Student: The target is a polyhydroxyalkanoic acid system protein from Moritella, and the binder is a nanobody.

Target sequence: MGNIEIIRDHSLPHQQIIRIADKVMLDIAEEYGLTLKWKGDKLHIKHAHTRGYLHADSESIKIKLKLGILLFPVSFVLKKSIEETLDELLPSAACSHK

Starting nanobody: QVQLQESGGGLVQPGGSLRLSCAASGFTVSSYIMSWVRQAPGEGREWVSSILPRSGKTYYADSVKGRFTIARDNVKNTLYLLMDSLKSDDTAVYYCARHDLGGPSDKTSWGQGTQVTVSS

Numbering runs sequentially along each chain, with no antibody scheme. What is the site like?

Tutor: The target offers acidic E30 and E31 beside Y32, a loop carrying H47 and H49, a hydrophobic stretch from L70 to L78, and polar K80, S81 and E84. Every structure and outcome here is computed, with nothing measured in a lab.

Student: Does binding survive the nanobody mutations H99→F/G103→S/S105→G intact?

Tutor: Yes, predicted binding is about the same. F99 rests on target P73 and V74 just as histidine does, and the other two positions contribute little contact either way. The starting design remains the incumbent, our best so far.

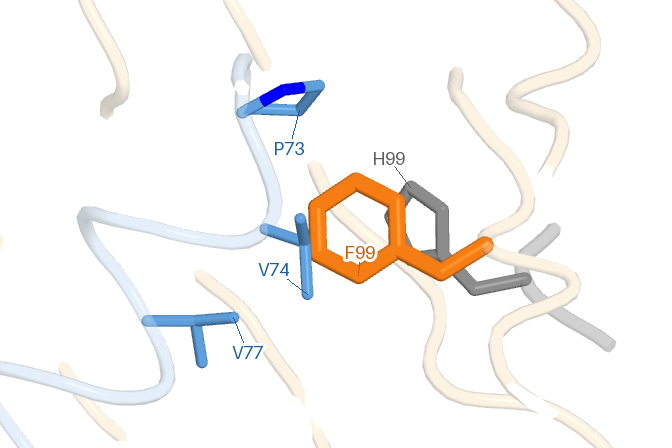
H99→F near target P73, V74 and V77, with the old side chain gray, the new one orange and target residues blue. Dashes in these pictures mark polar contacts in a single prediction; some don't hold up in repeat predictions, and the text doesn't count them.

Student: Is L52→N/P53→Y/R54→Y expected to increase affinity?

Tutor: No, a large decrease is expected. The incumbent's L52 lies against target E31 and Y32, and its R54 hydrogen-bonds to E30 and E31. Disturbing both may be the cost, but the mutant cannot be placed reliably.

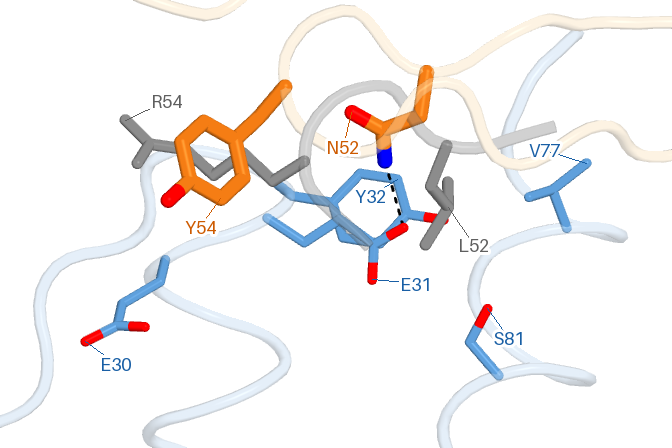
L52→N/R54→Y with target E30, E31 and Y32.

Student: Would R54→K/S55→M be worth keeping?

Tutor: No, predicted binding declines. K54 makes a salt bridge with target E30, but the hydrogen bonds from both positions to target E31 disappear, and methionine finds no lasting partner. Positive charge alone seems insufficient.

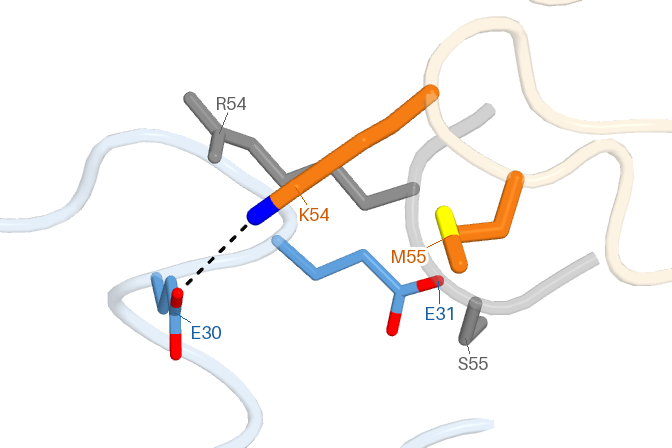
R54→K/S55→M beside target E30 and E31.

Student: Would swapping the incumbent for R54→E/S105→F improve our hit?

Tutor: No, it is a predicted setback. The mutant's placement is uncertain, but glutamate would plausibly be repelled by target E30 and E31. S105 only grazes target H49, and the share due to its replacement is unknown.

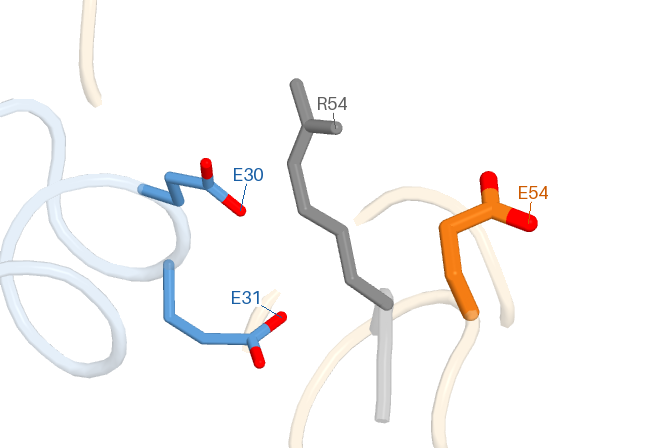
R54→E laid onto the earlier pose, beside target E30 and E31.

Student: Does binding survive S50→N/S55→F/L101→Y intact?

Tutor: No, it is predicted to weaken sharply. In the incumbent, S50 touches target V77, S55 hydrogen-bonds to target E31, and L101 meets target H47 and V74. Three larger side chains may crowd the interface, though no dependable structure shows this.

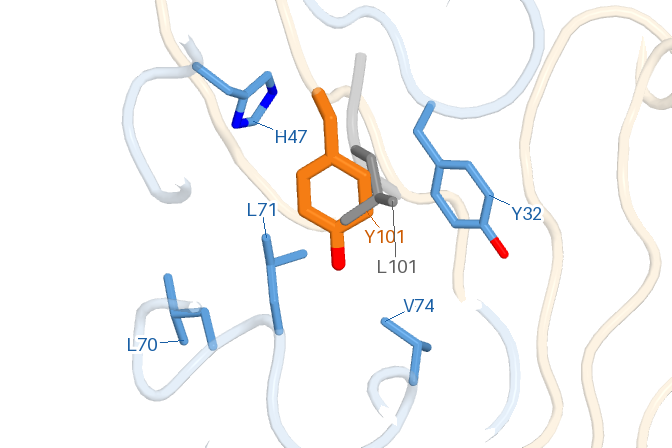
L101→Y among target Y32, H47, L71 and V74.

Student: Is H99→F/G103→S/T108→V expected to raise affinity?

Tutor: Yes, an increase is expected, and this mutant becomes the incumbent. F99 adds target L71 to P73 and V74, while V108 settles against target L70, where threonine only brushes F72. The nanobody shifts, losing its V37 and R45 contacts, and its K57 gains a salt bridge to target E84. Nonpolar side chains probably suit this greasy stretch. The first two mutations give no gain alongside S105→G, which hints at a role for V108 without isolating it.

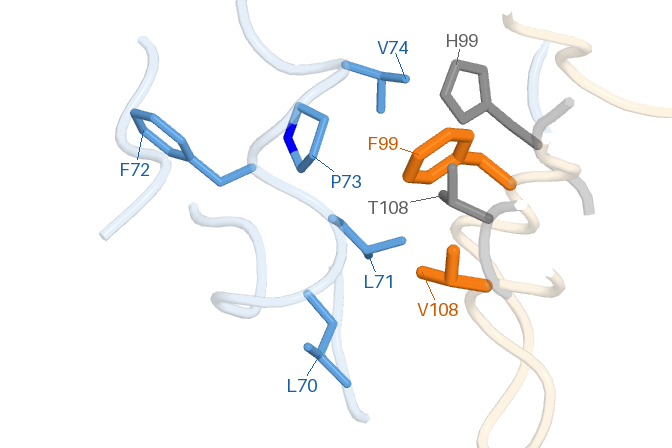
H99→F/T108→V along target L70 to V74.

Student: If we adopt R54→K/Y59→I/S103→N, is it worth keeping?

Tutor: No, modelled binding falls steeply and the pose moves. K54 lacks arginine's salt bridge to target E30. I59 still touches target K80 and S81 but loses V77 and the hydrogen bond to E84, presumably for want of tyrosine's reach and hydroxyl. Position 103 has little contact to lose.

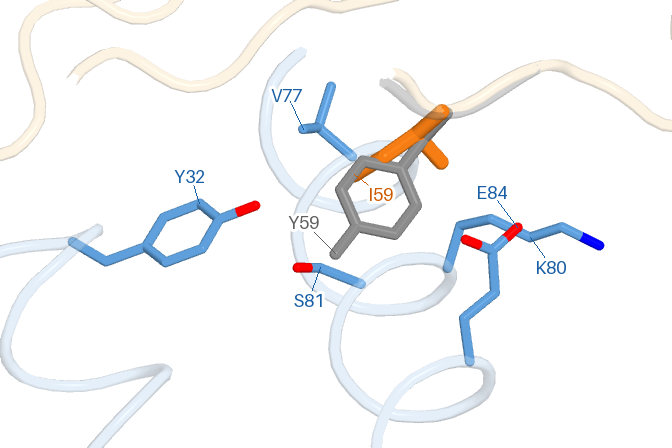
Y59→I near target V77, K80, S81 and E84, with the old binder laid onto the new pose.

Student: Would trading the incumbent for S105→G/K107→S improve our hit?

Tutor: Yes, an improvement is predicted, and both mutations carry forward. G105 takes over from binder P104 in making a backbone hydrogen bond to target H49. S107 keeps lysine's contacts with target H49 and L71, giving up L70. Flexibility and reduced bulk may help CDR3 settle.

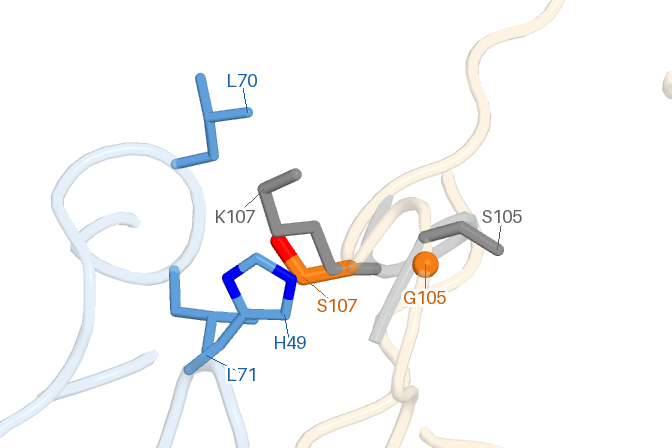
S105→G/K107→S beside target H49, L70 and L71.

Student: Does binding come through I33→L/P53→A intact?

Tutor: Yes, and it is predicted to improve, giving a new incumbent. L33 keeps target Y32 and adds V74. Where proline simply leans on target E31, A53 makes a backbone hydrogen bond, perhaps because alanine has the backbone NH that proline lacks. Either mutation could be responsible.

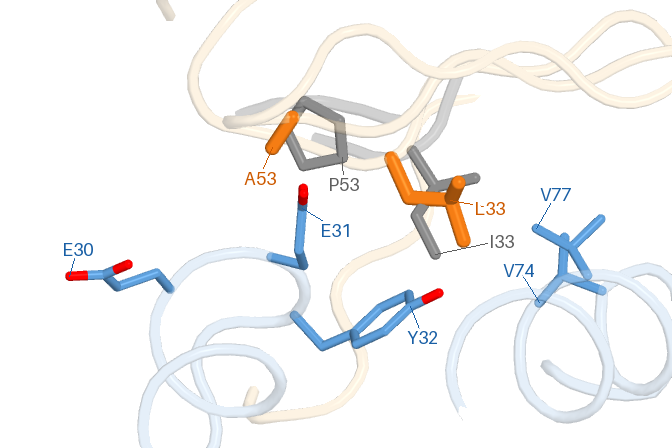
I33→L/P53→A with target E31, Y32 and V74.

Student: Should we expect higher affinity from L33→R/P104→L/V108→I?

Tutor: No, expect a large decrease. The incumbent's L33 sits against target Y32 and V74, probably a poor place for a charge. Its V108 touches target L70 and its P104 skims A48 and H49, so those mutations may contribute too. No trustworthy pose settles the matter.

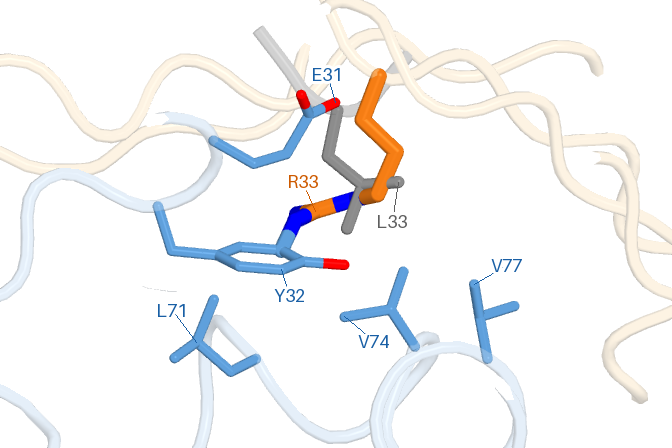
L33→R among target Y32, L71, V74 and V77.

Student: Would L33→F/S103→R be worth adopting?

Tutor: No, computed binding drops greatly. F33 adds target V77 to Y32 and V74, but binder F99 loses target P73, so the ring may disturb neighbouring packing. R103 loses serine's faint touch on target A48 and H49. These small changes hardly explain so large a drop.

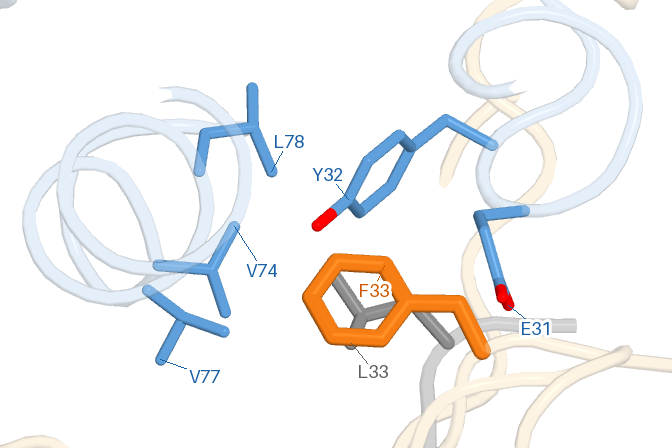
L33→F among target Y32, V74, V77 and L78.

Student: Would replacing the incumbent with A53→Y/G102→E improve our hit?

Tutor: No, a major setback is predicted. Y53 retains the backbone hydrogen bond to target E31, but E102 loses glycine's to target H47. The nanobody moves, and its Y59 stops hydrogen-bonding to target E84. Position 102 may have no room for a side chain.

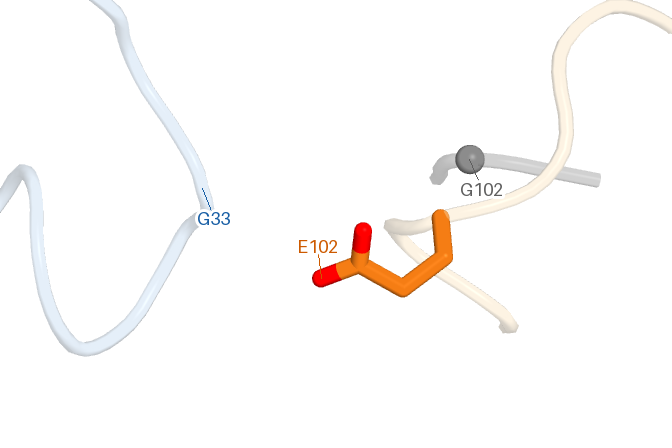
G102→E near target G33, with the old binder laid onto the new pose.

Student: Does binding survive L33→F/R54→A intact?

Tutor: No, it weakens in the prediction. Again F33 gains target V77 while binder F99 loses target P73. A54 keeps the backbone hydrogen bond to target E31 but cannot form the salt bridge with E30. Both losses plausibly count.

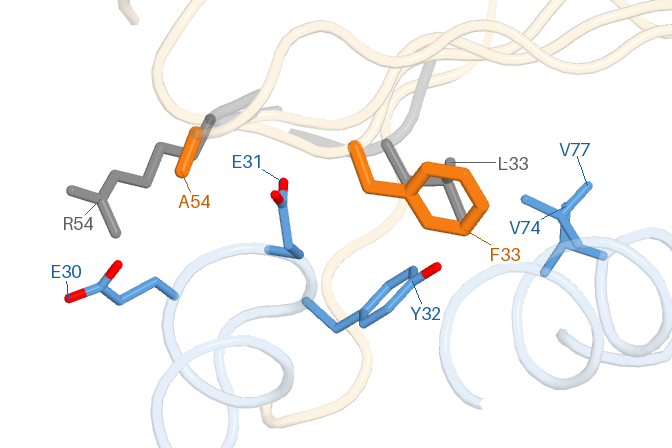
L33→F/R54→A with target E30, E31, Y32, V74 and V77.

Student: Is A53→H/G102→Q expected to increase affinity?

Tutor: No, a large decrease is expected. H53 adds a hydrogen bond to target E31, but binder S55 loses one. Q102 forfeits the backbone bond to target H47, and neighbouring L101 lets go of target L34 and T50. This again suggests that the loop needs its glycine.

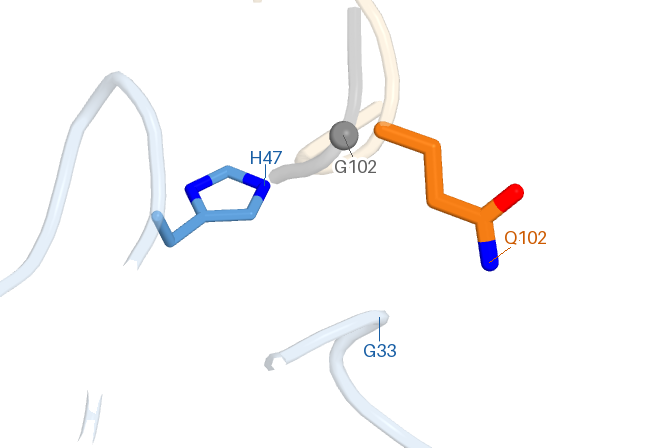
G102→Q near target G33 and H47, with the old binder laid onto the new pose.

Student: Is A53→R/S107→H worth keeping for binding?

Tutor: Not especially; predicted binding barely changes, so the incumbent stays. R53 hydrogen-bonds to the target backbone at E30 and E31, and H107 adds target L70, while binder L101 loses target L34. Gains and losses may cancel, and position 53 can apparently accommodate a long side chain.

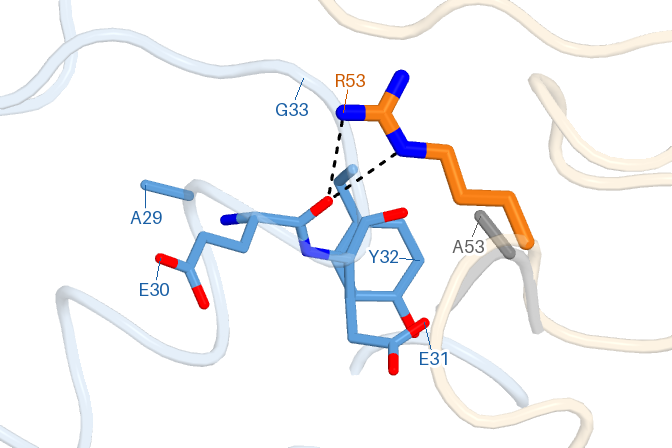
A53→R beside target A29 to G33.

Student: Would switching to R54→E/S55→D/Y59→P improve our hit?

Tutor: No, it is a severe predicted setback, with no reliable placement. Two acids replace the residues that hold target E30 and E31, which likely causes repulsion. Proline also removes the tyrosine spanning target V77, K80, S81 and E84, and may distort the backbone.

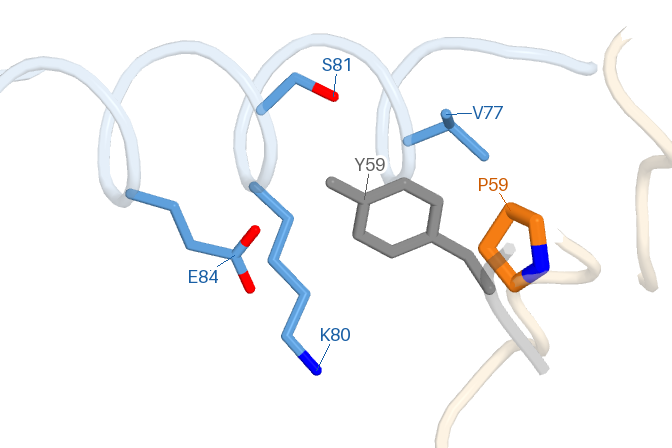
Y59→P with target V77, K80, S81 and E84.

Student: Does binding survive A53→V/L101→N intact?

Tutor: No, modelled binding weakens greatly and the nanobody repositions. V53 keeps the backbone bond to target E31. However, L101 nestles among target Y32, L34, L71 and L78, whereas N101 only grazes Y32, G33 and H47. A polar amide probably suits that hydrophobic pocket poorly.

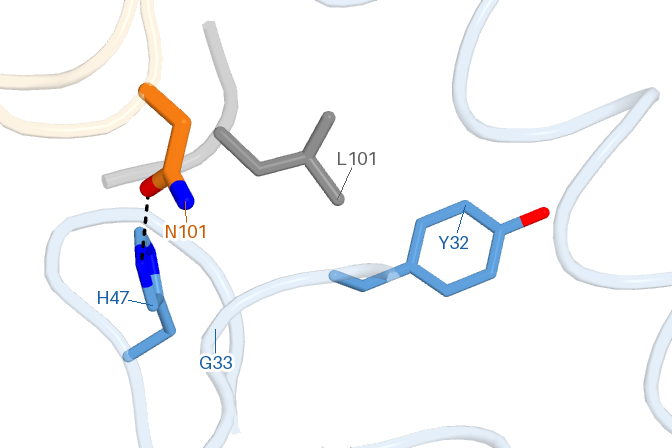
L101→N near target Y32, G33 and H47, with the old binder laid onto the new pose.

Student: Which design is best overall?

Tutor: The one carrying I33→L/P53→A/H99→F/G103→S/S105→G/K107→S/T108→V. Its predicted binding is far better than the starting design's, and its interface is modelled with confidence.

Final nanobody: QVQLQESGGGLVQPGGSLRLSCAASGFTVSSYLMSWVRQAPGEGREWVSSILARSGKTYYADSVKGRFTIARDNVKNTLYLLMDSLKSDDTAVYYCARFDLGSPGDSVSWGQGTQVTVSS

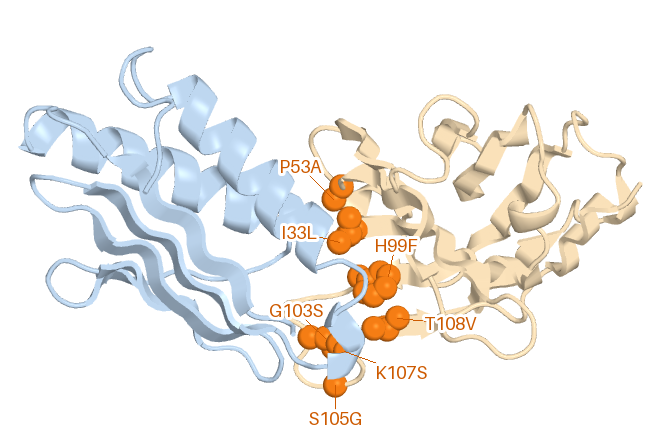
The final complex, with the target pale blue, the binder pale orange and side chains that differ from the start as orange spheres.

Student: So what does this target want from a binder?

Tutor: The predictions favor well-fitting nonpolar side chains at the centre: binder L101 in the pocket by target Y32, and L33, F99 and V108 along the hydrophobic stretch. Binder W47 and S50 also cover target V77, though W47 is never varied.

At the edges, they favor binder R54 and S55 against target E30 and E31, supported by binder L52 and the A53 backbone, and Y59 reaching target E84. In CDR3, they favor glycines at 102 and 105, whose backbones bond to target H47 and H49.

Because the mutations come in groups, individual preferences remain inferences. With that caution, the predictions argue against acids at binder positions 54 and 55, a charge or ring at 33, a polar residue at 101, a side chain at 102, and giving up R54 or Y59.